We start with a 92-residue minibinder, which lays its first two helices against a helix and the following loop of its target, the methylated-DNA-(protein)-cysteine S-methyltransferase DNA binding protein.

Here is the target: MQQEPDEFAELVLEVAERIPPGRVLSYGDVAELLGRGGPRQVGRVMARWGGGVPWWRVIRADGSPPPGHEVRALQEYLAEGTPLGQDGTRVDMRRARWDGRS

And here is the starting design: PPLSEEERERREREEASKKIRIQLLAVLAQIVRYADEEQRKIIAEFAGIVAKMSFDEAMYYLKEVIKIHEIGDTEKIKKDLKKLMEDLIKAQ

A model of the two together, with the target as the first chain:
């Protein structure tokens, strides 16, 4: 029975905490920044333990918000000024991607 | 186990409400591209209200936004949308 995040999960959550308002990373971007894991493993961490971090800032590479949380995510993007795509339902990853620096 | 009829109907209403709220937020996202800083703050506050709307509220505002967009005059669209959003914000 695993009730606590392991080291990898803690690293993922720390990255998510550091993403500034108005910026995002894809699941793959997080794995690349950490130098370990892959997008699927990052996604599992976010799904299981991401509720206490700015989870709307860690998304799919196509800019889609986490499934089932689209209303809350879009509201947060509008509040933070996150660049959105033409149809208004996805993040514009080209413009919104965080470079990993403060 | 299979959902009761009451639970299935409740889920269907919730999903319909979510779809309408997403549509309204998406329209706001399109508008925000042309907004100045003051207008962006108004849109952000209005979006917070949209996120909590019932189906009937969301349908009402979606229809109002569509009617305003059909005007075709960009300056009038901006003015009418600003008033619509400010009126709801004040009613909170």
């Amino acid at each position: 029975m695993q009730q606590e995040p392991d080291e990898f999960a803690e690293l993922v959550l720390e990255v998510a905490e550091r993403i500034p308002p108005g910026r995002v990373l894809s699941y793959g971007d997080v794995a690349e920044l950490l130098g370990r894991g892959g997008p699927r493993q990052v996604g599992r961490v976010m799904a299981r333990w991401g509720g206490g971090v700015p989870w709307w800032r860690v998304i799919r590479a196509d800019g889609s918000p986490p499934p089932g949380h689209e209303v809350r995510a879009l509201q947060e993007y509008l509040a933070e000024g996150t660049p959105l795509g033409q149809d208004g339902t996805r993040v514009d990853m080209r413009r919104a991607r965080w470079d990993g620096r403060s | 186990p299979p959902l009761s009829e009451e639970e299935r109907e409740r889920r269907e209403r919730e999903e319909a409400s979510k779809k309408i709220r997403i549509q309204l937020l998406a329209v706001l996202a399109q508008i925000v591209r042309y907004a100045d800083e003051e207008q962006r703050k108004i849109i952000a506050e209005f979006a917070g209200i949209v996120a909590k709307m019932s189906f009937d509220e969301a349908m009402y505002y979606l229809k109002e936004v569509i009617k305003i967009h059909e005007i075709g005059d960009t300056e009038k669209i901006k003015k009418d949308l600003k008033k619509l959003m400010e009126d709801l914000i004040k009613a909170q």

Every structure and outcome here is computed, and none has been checked by experiment.

From the binder's first helix, Ile22 and Leu25 rest on the target helix around Val71 and Leu74, while Ala26, Ala29 and Arg33 meet the target loop between Leu84 and Gly88. From its second helix, Ala44, Ala47 and Ala51 face the target's Ala79, Leu78 and Gln75. Each variant edits the best design so far.

We first change alanine 44 to lysine, where the binder sits on the target's Ala79. Looking at this edit, the predicted binding verdict is strongly unfavorable. No reliable pose emerges, so we can only suspect that a long, charged side chain lacks room.

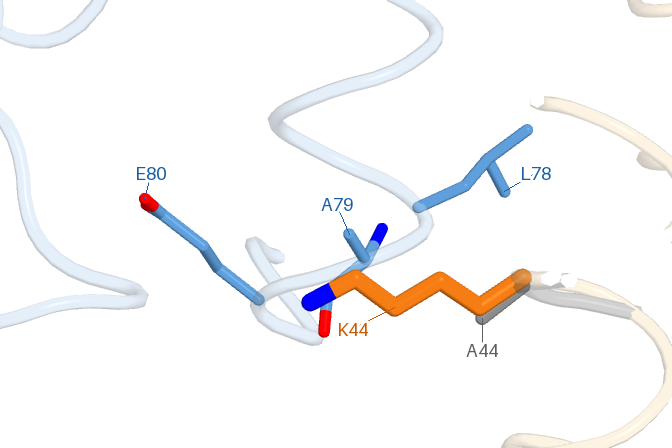
Alanine 44 to lysine, overlaid on the earlier pose near target Leu78 and Ala79, with the old side chain gray, the new one orange and target residues blue. The close-ups each come from a single predicted structure, whose polar contacts are dashed; some don't hold up in repeat predictions, and the text doesn't count them.

Next is leucine 25 to isoleucine. The leucine lies across the target's Val71, Leu74 and Leu78. For this variant, the computed affinity declines sharply, and the binder's placement becomes uncertain. Isoleucine is just as greasy but branches nearer the backbone, so shape probably matters.

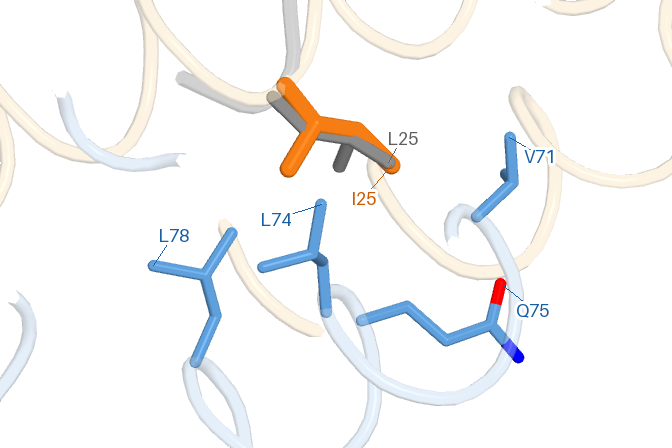
Leucine 25 to isoleucine, among target Val71, Leu74 and Leu78.

In the second helix, we change arginine 40 to glutamate. The arginine only grazes the target's Leu78 and Gly81. As a variant of the best design so far, this is predicted to be a much weaker binder. It has no dependable pose, though the new negative charge might repel the target's nearby Glu80.

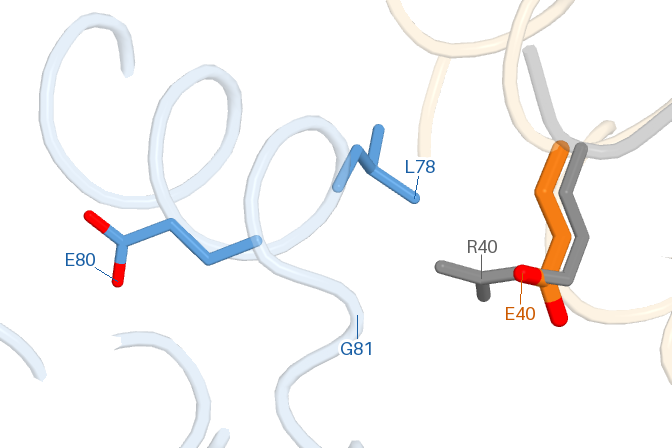
Arginine 40 to glutamate, overlaid on the earlier pose by target Leu78, Glu80 and Gly81.

Now we pair arginine 21 to alanine with alanine 29 to leucine. The arginine brushes the target's Val71, and the alanine rests on its Leu84 and Gly88. Affinity is estimated to be far lower than that of the best design so far, with no settled pose. Leucine may crowd the loop, but either edit could be responsible.

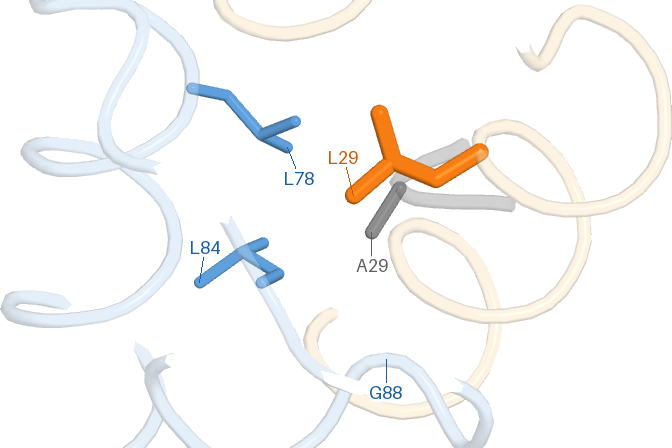
Alanine 29 to leucine, overlaid on the earlier pose near target Leu78, Leu84 and Gly88.

What about isoleucine 22 to glycine? The isoleucine covers the target's Glu70, Val71 and Leu74. It seems that this edit is very unfavorable to modelled binding. We get no trustworthy pose, but glycine removes the side chain and tends to loosen helices, and both could hurt.

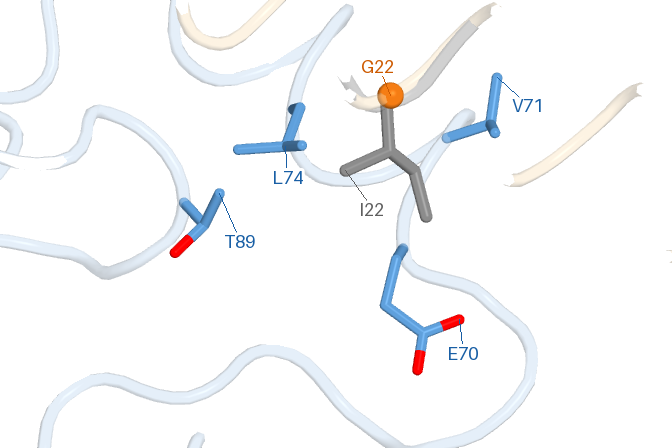
Isoleucine 22 to glycine, overlaid on the earlier pose by target Glu70, Val71 and Leu74.

Back against the target's Leu84 and Gly88, we try alanine 29 to methionine. It seems from the prediction that this variant binds much less strongly than the best design so far. Its placement is unresolved, but this lone edit supports the idea that the site needs something small.

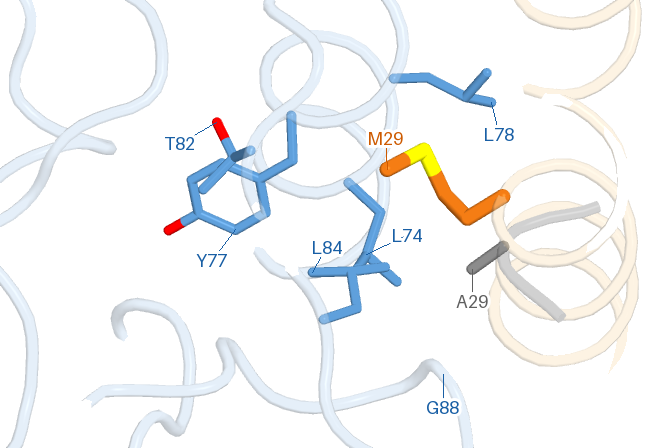
Alanine 29 to methionine, with target Leu78, Leu84 and Gly88.

Then comes arginine 33 to tyrosine. The arginine hydrogen-bonds to the backbone of the target's Leu84 and Gly85. Here the computed binding verdict is heavily unfavorable, and no clear pose appears. Presumably a stiff ring with one hydroxyl cannot replace arginine's flexible reach and several donors.

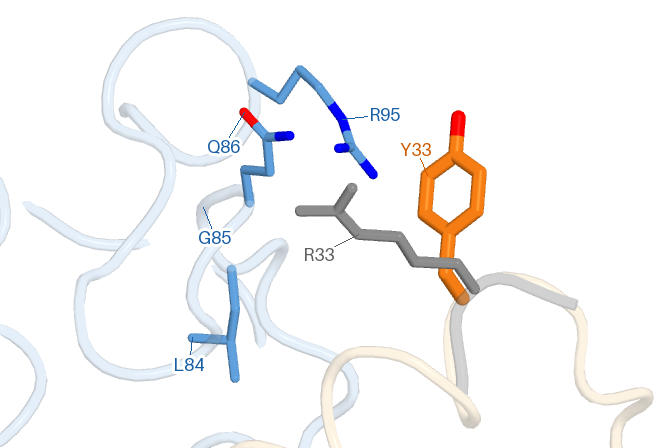
Arginine 33 to tyrosine, near target Leu84, Gly85, Gln86 and Arg95.

Consider alanine 47 to glutamate, where the second helix leans on the target's Leu78. For this variant, predicted affinity falls steeply. We have no firm pose to inspect, but burying a charge against leucine would plausibly be costly.

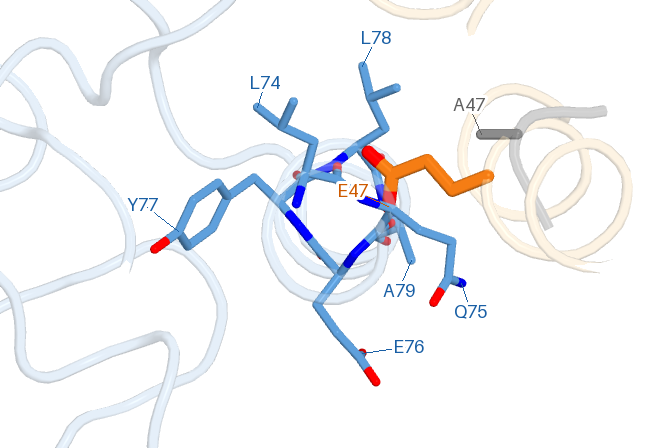
Alanine 47 to glutamate, overlaid on the earlier pose along target Gln75, Leu78 and Ala79.

One turn away, we change isoleucine 43 to leucine. The isoleucine lightly touches the target's Leu78. This variant is expected to be a far weaker binder, and it cannot be placed reliably. So slight a contact does not explain the result. The starting design remains the best design so far.

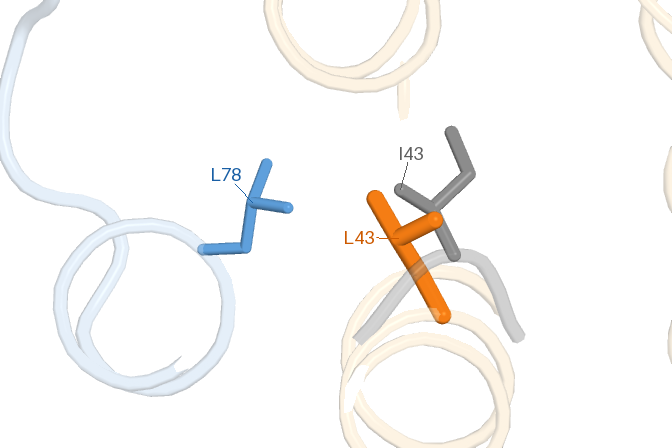
Isoleucine 43 to leucine, beside target Leu78.

In the first helix, we try lysine 18 to asparagine. The lysine skims the target's Gly68, Glu70 and Val71. Affinity is estimated to be far higher than that of the best design so far, and we keep the edit. The asparagine only grazes target Val71, but binder Gln30 now packs against target Asp87, while binder Ala29 leaves target Leu84. Perhaps the shorter side chain lets the helix settle differently.

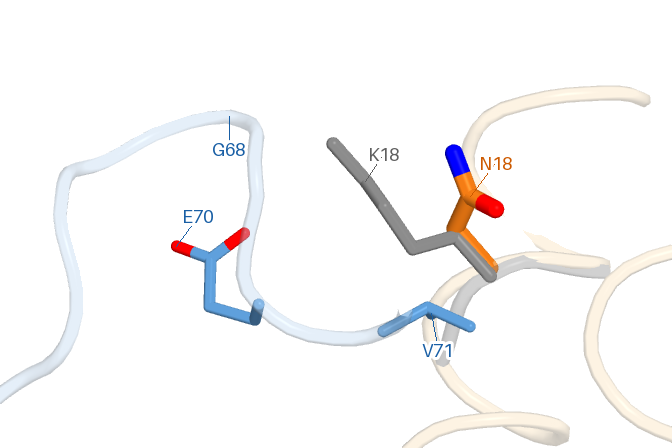
Lysine 18 to asparagine, near target Gly68, Glu70 and Val71.

On that background, we change alanine 26 to glutamate. The alanine sits against the target's Gly88. It seems that this edit is highly unfavorable to predicted binding. The glutamate lies on target Thr89 instead, and target Leu78 trades binder Leu25 and Ile43 for Val32 and Ala47. The larger, charged side chain probably disturbs a close fit to the loop.

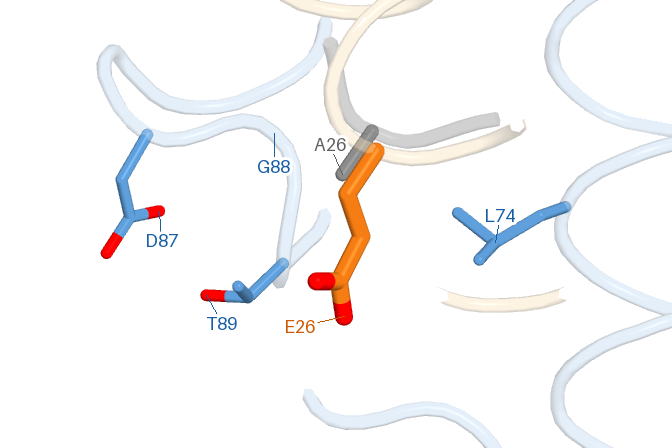
Alanine 26 to glutamate, with target Asp87, Gly88 and Thr89.

Next is arginine 21 to lysine. The arginine by now rests on the target's Val71. It seems that this variant, as modelled, binds more strongly than the best design so far, so it carries forward. Lysine hardly touches that valine, but binder Leu25 reaches target Gln75, the backbone of binder Ala47 hydrogen-bonds to that glutamine, and binder Ala29 meets target Gly88. Binder Leu25 and Ile43 leave target Leu78. The benefit may therefore be indirect.

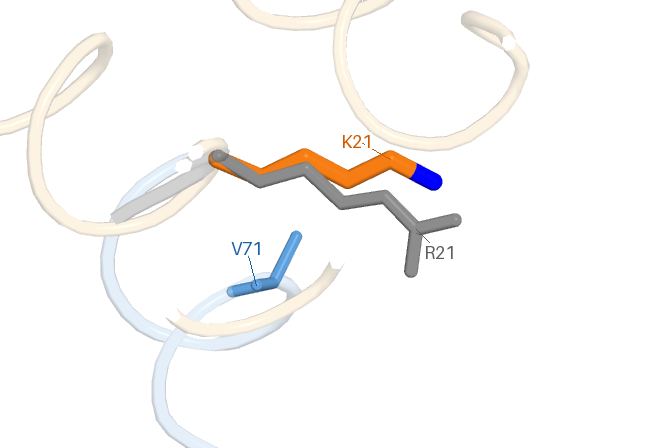
Arginine 21 to lysine, beside target Val71.

Now we combine alanine 44 to tyrosine with valine 50 to serine. The alanine contacts the target's Ala79, and the valine brushes its Gln75. Looking at this pair, the predicted binding verdict is strongly unfavorable. Tyrosine covers target Leu78 and Ala79, and serine hydrogen-bonds to target Gln75, but binder Ala29 and Gln30 lose their hold on target Gly88 and Asp87. The local gains apparently come at the loop's expense.

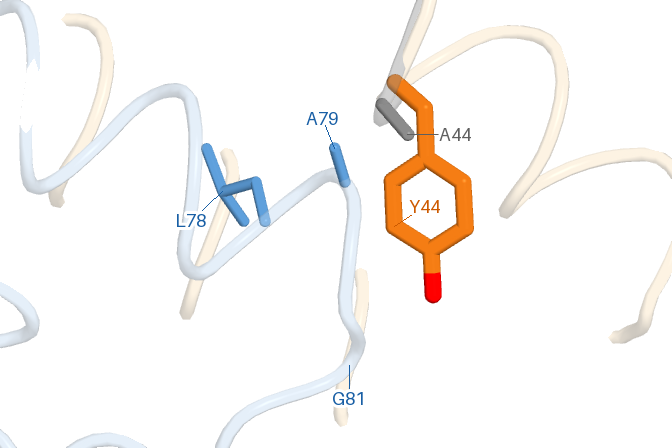
Alanine 44 to tyrosine, near target Leu78, Ala79 and Gly81.

We revisit leucine 25 to isoleucine, with the leucine now on the target's Val71, Leu74 and Gln75. For this variant, computed affinity declines sharply. Isoleucine keeps the valine and leucine but misses the glutamine, and binder Gln30 stops packing against target Asp87. Again, branching is the likely difficulty.

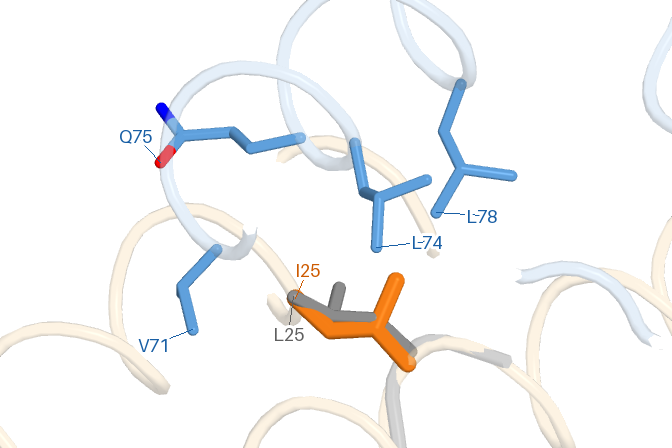
Leucine 25 to isoleucine, with target Val71, Leu74 and Gln75.

Take glutamine 30 to asparagine together with alanine 44 to histidine. The glutamine lies against the target's Asp87 and hydrogen-bonds to its backbone, and the alanine meets target Ala79. This variant is predicted to be a much weaker binder. Histidine keeps the alanine's contact, but asparagine merely skims the loop, and binder Ala29 leaves target Gly88. Shorter reach, added bulk or both could be responsible.

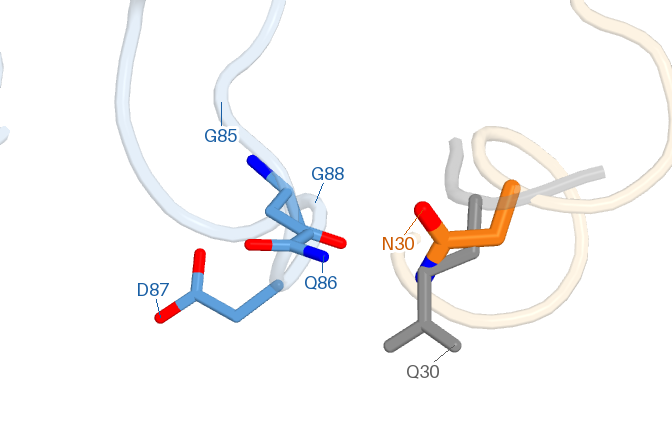
Glutamine 30 to asparagine, beside target Gln86, Asp87 and Gly88.

Another pair is alanine 51 to valine and methionine 85 to leucine. The alanine now just grazes the target's Val71 and Gln75, and the methionine, in the binder's fourth helix, makes no lasting target contact. Affinity is estimated to be higher than that of the best design so far, and both edits stay. Valine packs against target Gln75, which loses its contact with binder Leu25 and its hydrogen bond to binder Ala47. Valine may fill a gap, though the new leucine, still off the interface, could help through the fold.

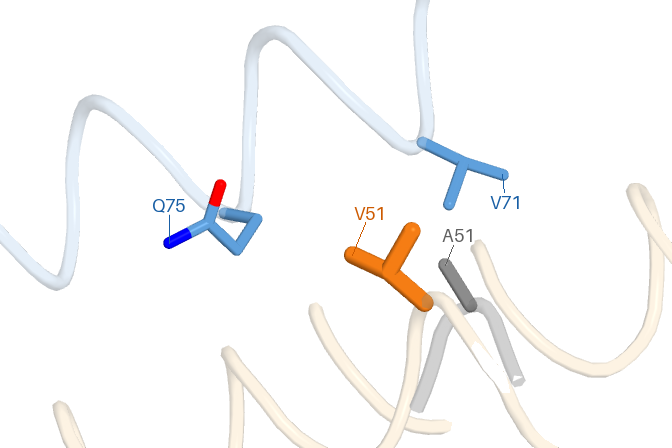
Alanine 51 to valine, near target Val71 and Gln75.

Then we try alanine 47 to isoleucine, where the alanine nestles against the target's Gln75 and Leu78. It seems that this edit is very unfavorable to computed binding, and no convincing pose remains. Since glutamate also fares badly here, size is the likely common problem.

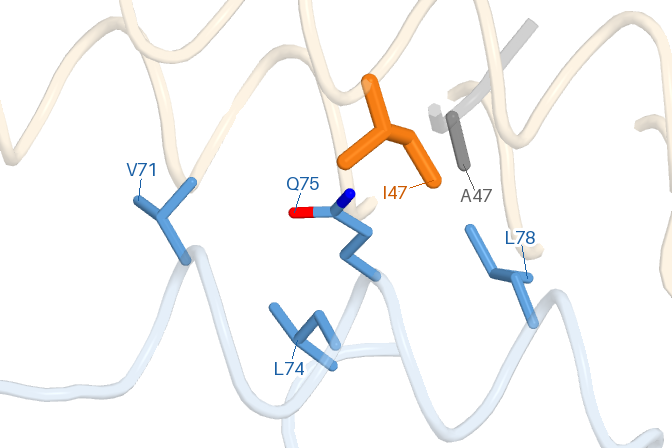
Alanine 47 to isoleucine, among target Leu74, Gln75 and Leu78.

The best design overall carries Asn18, Lys21, Val51 and Leu85. It is predicted to bind far better than the start, with a confidently modelled interface.

Here is its sequence: PPLSEEERERREREEASNKIKIQLLAVLAQIVRYADEEQRKIIAEFAGIVVKMSFDEAMYYLKEVIKIHEIGDTEKIKKDLKKLLEDLIKAQ

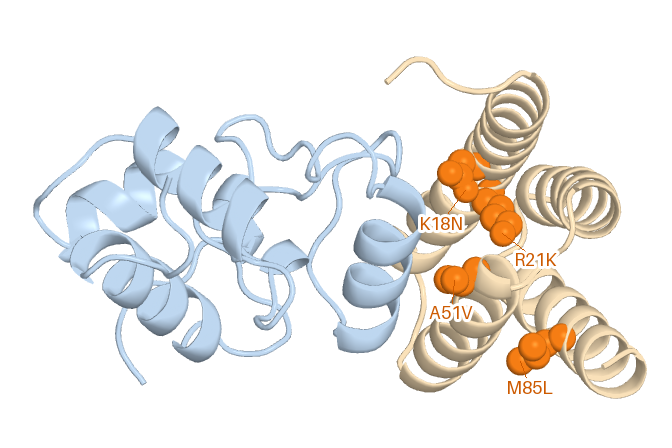
The final complex, with the target pale blue, the binder pale orange and side chains that differ from the start as orange spheres.

So what does this target want? Along its helix, the predictions favor closely fitted hydrophobic side chains: binder Ile22 and Leu25 over the patch at target Val71 and Leu74, binder Val32, Ile43 and Ala47 around target Leu78, and possibly binder Val51 on target Gln75. At its loop, they favor long hydrogen-bond donors, with binder Gln30 and Arg33 reaching the backbone of target Asp87 and Leu84. Beside target Val71, they prefer binder Asn18 and Lys21.

They also favor keeping binder positions 26, 29, 44 and 47 as small as alanine, and they argue against glycine at 22, tyrosine at 33, glutamate at 40, or swapping leucine and isoleucine at 25 or 43.